Client: What chemical problem does this site on the Chitinophagaceae ketosteroid isomerase pose?

Consultant: It is a largely helical surface where methionine, phenylalanine and several alanines lie among acidic side chains. A binder has to cover the nonpolar patches while accommodating the charges beside them. Every structure and binding effect here is a computed estimate, plausible but unmeasured.

Client: The target sequence is: MENATKKTVESFLNALLNGDMETVAGLIHPDVKWTQPGNNRFSGIRNSAAEVFEMSAGWQAVSEGTFRLTGFSPIGVNGDEVACILHFKATSPGDGLDIDNIDVYSVRDNKIASAKIFSLDQQAEDSFWGN

The starting minibinder, 87 residues long, is: MEEFLRNRLEEVRELLEKLKKEKEVSKEKLDTLEIMFEALKAYFENLLPPNAKQLRVDYNSLYEEVKEFLRRARKKRKKKKKKKKKR

Backbone model:
Amino acid sequence: MENATKKTVESFLNALLNGDMETVAGLIHPDVKWTQPGNNRFSGIRNSAAEVFEMSAGWQAVSEGTFRLTGFSPIGVNGDEVACILHFKATSPGDGLDIDNIDVYSVRDNKIASAKIFSLDQQAEDSFWGN
Amino acid sequence: MEEFLRNRLEEVRELLEKLKKEKEVSKEKLDTLEIMFEALKAYFENLLPPNAKQLRVDYNSLYEEVKEFLRRARKKRKKKKKKKKKR
Repeated sequence: MENATKKTVESFLNALLNGDMETVAGLIHPDVKWTQPGNNRFSGIRNSAAEVFEMSAGWQAVSEGTFRLTGFSPIGVNGDEVACILHFKATSPGDGLDIDNIDVYSVRDNKIASAKIFSLDQQAEDSFWGN
Repeated sequence: MEEFLRNRLEEVRELLEKLKKEKEVSKEKLDTLEIMFEALKAYFENLLPPNAKQLRVDYNSLYEEVKEFLRRARKKRKKKKKKKKKR
């Protein structure tokens, strides 16, 4: 159970890291609940994969295509949830962004069912994403 | 950004063409195609430059093909489910 849960999250994050969108699409629930932290244009709750991809397009628009996941590591597993540290970078606009998040993912039916995102530098994220 | 969008479009086109060759397409594969297509929609609607006319044409064509393929494939699955219930 927990080993399969961890493998699902690792597969999802490896697919994101490598740009394998077919695998990403196969590992996310269409009704995923995805929660972004803070007080910026992307903050809040999204309740579908479609809304998550709309946010992803917004990330690329703001970052001029330079925002990307650069690494991740699982921290721990609790039941159907996995906590991970994720490393993100954008080189534009301005000085860019170089931050870490803690993401807690839940898994149902071997797919990502929810994500709750915690920024380790919320002020930098809020400033970079803007409103 | 045009290269990024072209790559995303080609990924969806490749999956669509692969699924067209399958005699029966599972629900999971149809759902994957639909999710990939929703991602493509989000990227094109938000990132396509106004002067990228060929990309717009190619996207519109793929949009109609995917929509029709999903409609037909899901109808075919419903029909087979009804036949199994009756037997």

With that as our template, what does the binder edit E38L/L47K do?

Consultant: This variant is predicted to bind far more weakly. In the template's second helix, E38 rests against target A50, and L47 against target Q60 and A61. The variant cannot be placed reliably, so its contacts are unknown and neither edit can be singled out.

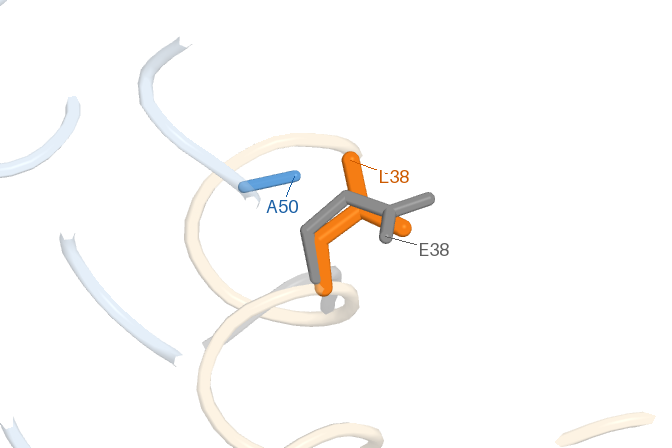
E38L beside target A50, overlaid on the template's pose, with the old side chain gray, the new one orange and the target blue. Each close-up shows one of several predicted models, with close polar atoms joined by dashes; the discussion ignores those that don't recur across predictions.

Client: What about N46K?

Consultant: The modelled interface improves, and this becomes the template. Binder N46, in helix 2, hydrogen-bonds to target E54 and touches A57. Lysine gives up that bond and lies along A57 and A61, while an unfavorable approach between binder E45 and target E54 disappears. Its long hydrocarbon stem may suit the alanines, and no salt bridge appears for it.

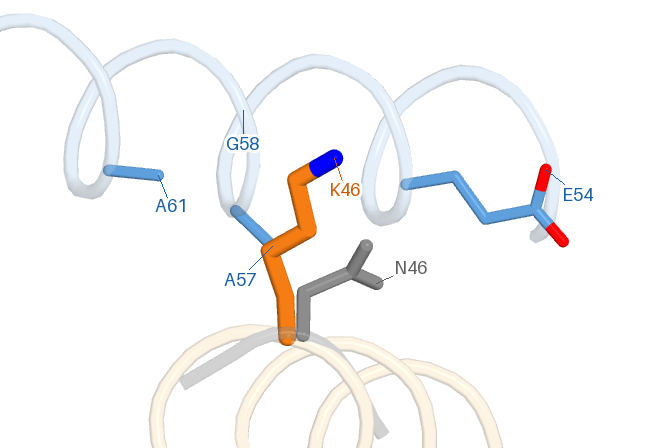
N46K with target E54, A57, G58 and A61.

Client: How does A39V/Y43R fare?

Consultant: It is expected to hurt badly. In helix 2 of the template, A39 meets target F53, while Y43 covers target S56 and A57 and hydrogen-bonds to the serine. No dependable arrangement emerges for the variant. Replacing a ring with a charged chain could be costly, but so could valine, which favors helices less than alanine does.

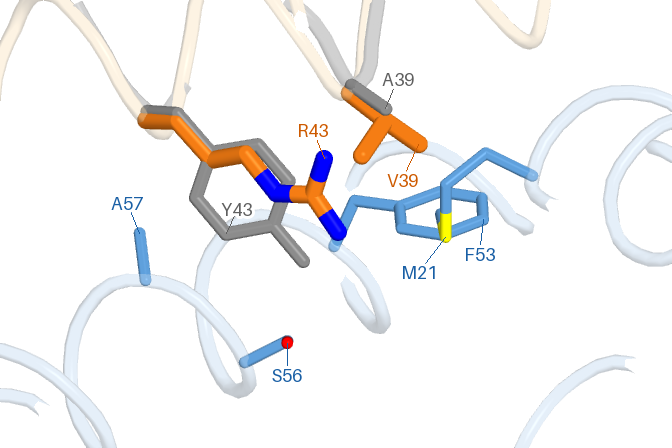
A39V/Y43R overlaid on the template's pose, with target M21, F53, S56 and A57.

Client: And M36L?

Consultant: It is predicted to bind more tightly, so it joins N46K in the template. This helix 2 position keeps its contacts with target E22 and A25 and adds M21. Compact leucine probably fits that nonpolar patch well, even though binder R8 loses its hold on target M21, and binder I35 on target I28.

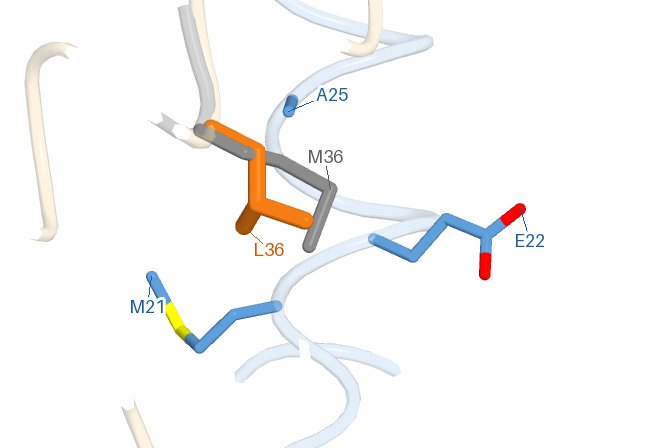
M36L with target M21, E22 and A25.

Client: What happens with Y43F?

Consultant: Predicted binding is about the same, and the template keeps tyrosine. Phenylalanine still covers target S56 and A57 but cannot make the hydrogen bond. That suggests the ring contributes more than the hydroxyl.

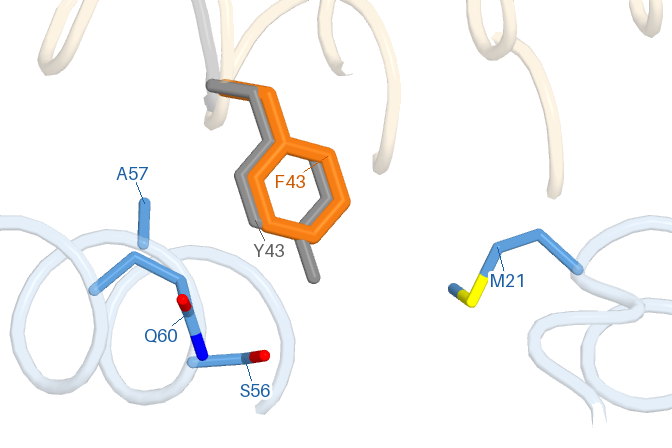
Y43F with target M21, S56, A57 and Q60.

Client: What does T32V do?

Consultant: The modelled interface deteriorates. Binder T32, in helix 2, sits against target A25 and G26, whereas valine only grazes them and E22. Binder I35 also loses target P30, and binder A42 loses target F53. Although the size hardly changes, swapping a hydroxyl for a methyl seems to alter how the helix is seated.

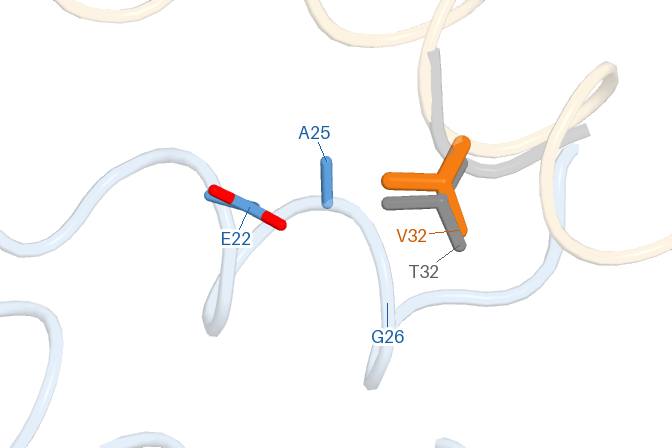
T32V with target E22, A25 and G26.

Client: And A42L?

Consultant: Much weaker binding is predicted. Binder A42, in helix 2, lies against target F53 and E54, and with leucine there the binder finds no convincing placement. The likely reason is that the helices approach too closely here to admit a larger side chain.

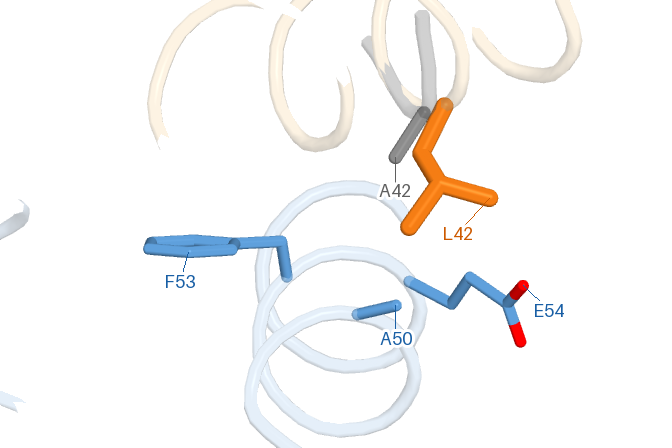
A42L overlaid on the template's pose, with target A50, F53 and E54.

Client: How about F4L/L36D?

Consultant: This pair is expected to hurt severely. Binder F4, in helix 1, only brushes target Q60, while binder L36 contacts target M21, E22 and A25. The variant's position is too uncertain to assign contacts. Aspartate would put a negative charge on a nonpolar patch beside E22, making it the likelier culprit, though its effect is not isolated.

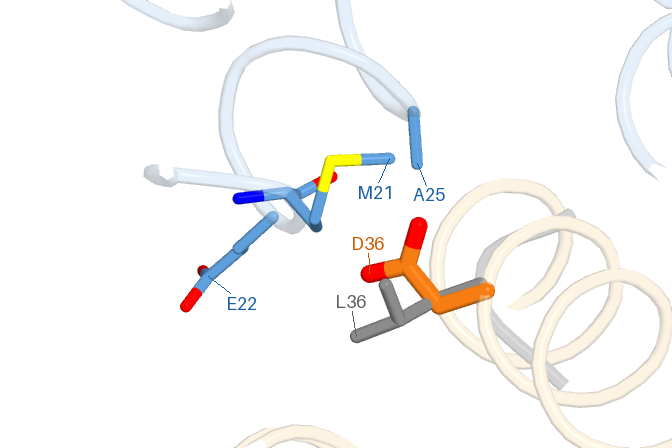
L36D overlaid on the template's pose, with target M21, E22 and A25.

Client: What comes of F4I/R8M?

Consultant: The modelled interface improves, and both edits enter the template. In helix 1, F4 only skims target Q60, and R8 skims target G19 and M21. Now I4 settles against target G65 and M8 against M21. Binder E11 also gains hydrogen bonds to the backbone of target M21 and E22, despite coming near the like-charged D20. Helix 1 appears better engaged, with the credit belonging to the pair.

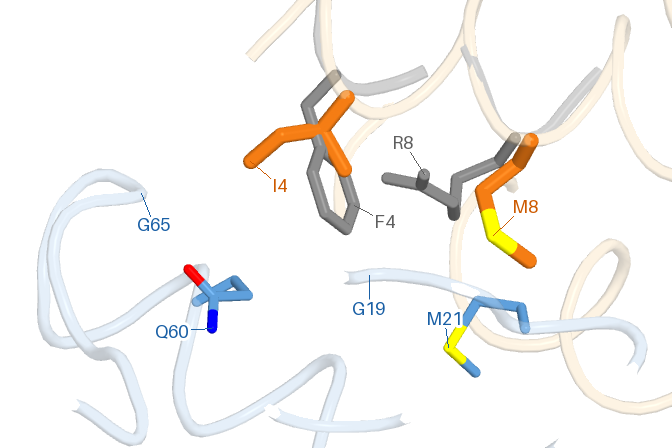
F4I/R8M with target G19, M21, Q60 and G65.

Client: And A39W/L47I?

Consultant: Predicted binding hardly changes, so the template stays. Tryptophan keeps alanine's contact with target F53 and reaches M21 and V24, while isoleucine meets target Q60 and A61 as leucine does. Binder Y43 gains target Q60, but binder E11 loses its bond to target E22, and binder E38 leaves target A50. The gains and losses may cancel.

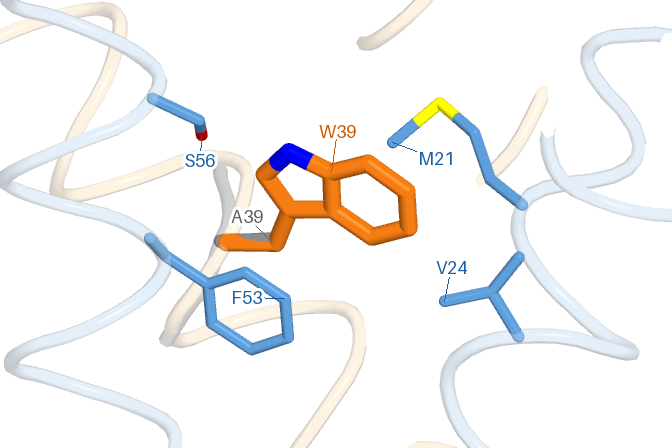
A39W with target M21, V24, F53 and S56.

Client: What about E28D/L36A?

Consultant: The modelled interface holds about level, and neither edit is kept. Either acid at binder position 28, in helix 2, forms a salt bridge with target K111. Alanine at 36 loses target E22 and scarcely reaches M21 and A25, but binder V12 now meets M21, perhaps compensating. Leucine therefore seems dispensable in this setting.

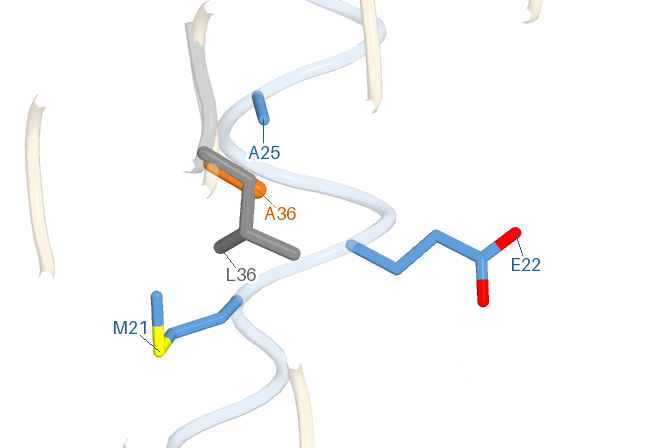
L36A with target M21, E22 and A25.

Client: How does M8K fare?

Consultant: It is predicted to bind more weakly. Methionine nestles against target M21, whereas lysine makes only glancing contact. Binder E38 and K46 also lose target A50 and A61, respectively. Since arginine likewise makes little contact here, M21 seems to prefer an uncharged, nonpolar partner.

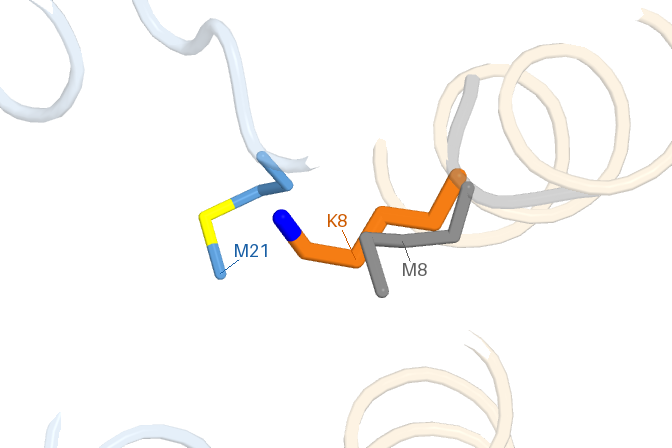
M8K with target M21.

Client: What does A42V/L47V do?

Consultant: The modelled interface deteriorates sharply. Binder position 42 keeps target E54 but loses F53, and position 47 keeps target A61 but loses Q60. Binder M8, E38 and K46 also part from target M21, A50 and G58, respectively. Valine may be too bulky at 42 and too short at 47, but these effects cannot be separated.

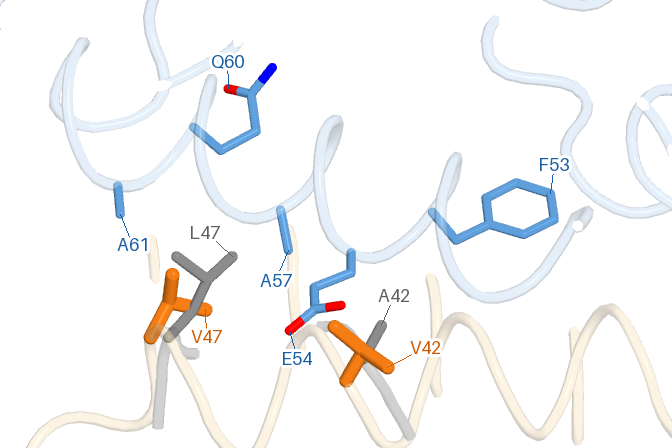
A42V/L47V with target F53, E54, A57, Q60 and A61.

Client: And L47Y?

Consultant: That edit is expected to hurt greatly. Tyrosine retains target A61 but drops Q60, and the same contacts of binder M8, E38 and K46 vanish. A large ring here plausibly shifts the binder enough to loosen distant parts of the interface.

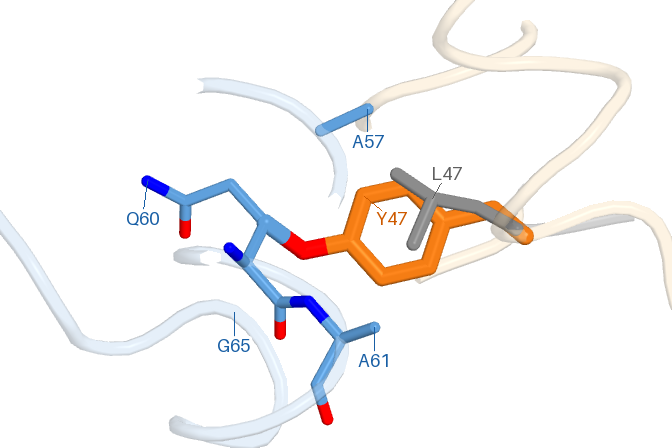
L47Y with target A57, Q60, A61 and G65.

Client: What happens with L15Y/Y43T?

Consultant: Predicted binding is far weaker. In the template, L15 in helix 1 leans on target E22, and Y43 covers target S56 and A57. The variant yields no trustworthy complex. Losing the ring at 43 would fit the other variants there, although crowding at 15 could also contribute.

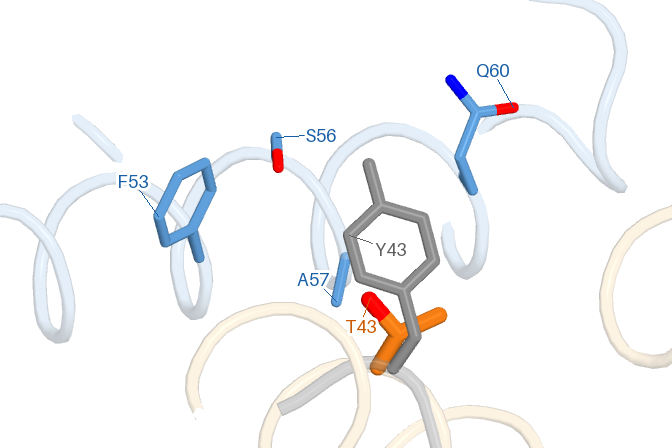
Y43T overlaid on the template's pose, with target F53, S56, A57 and Q60.

Client: How about A39Y?

Consultant: It is expected to make little difference, so alanine stays. Like tryptophan, tyrosine extends the contact from target F53 to M21 and V24. However, binder K18 loses its salt bridge with target E22, and binder E38 loses target A50. There appears to be room for a ring, at the price of contacts elsewhere.

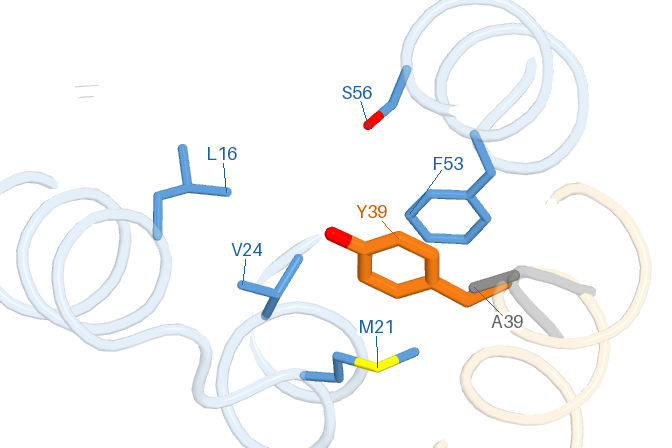
A39Y with target L16, M21, V24, F53 and S56.

Client: Which design comes out best overall?

Consultant: The one carrying F4I/R8M/M36L/N46K, which has a confidently modelled interface and is predicted to bind far more tightly than the start. Its sequence is: MEEILRNMLEEVRELLEKLKKEKEVSKEKLDTLEILFEALKAYFEKLLPPNAKQLRVDYNSLYEEVKEFLRRARKKRKKKKKKKKKR

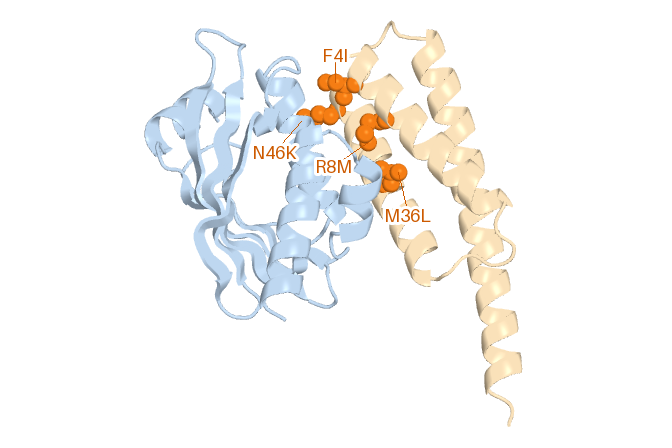
The whole final complex, with the target pale blue, the binder pale orange and the side chains of F4I/R8M/M36L/N46K as orange spheres.

Client: So what does this target want from a binder?

Consultant: The predictions favor nonpolar cover around target M21 and A25, supplied by binder M8 and L36, with I4 against target G65. Along helix 2 they favor threonine at 32, a small alanine at 42 against target F53, an aromatic ring at 43 and lysine at 46 along target A57 and A61. Position 47 suits leucine, or possibly isoleucine. Binder I35 also meets F53, and binder K18 and E28 form salt bridges with target E22 and K111, though no variant isolates their value.

The predictions argue against leucine at 42, tyrosine at 47, valine at 32 and lysine at 8. Less certainly, because those edits come in pairs, they discourage an acid at 36 or loss of the ring at 43. Large rings at 39 are tolerated but bring no predicted gain, so a new contact is worth weighing against those it displaces.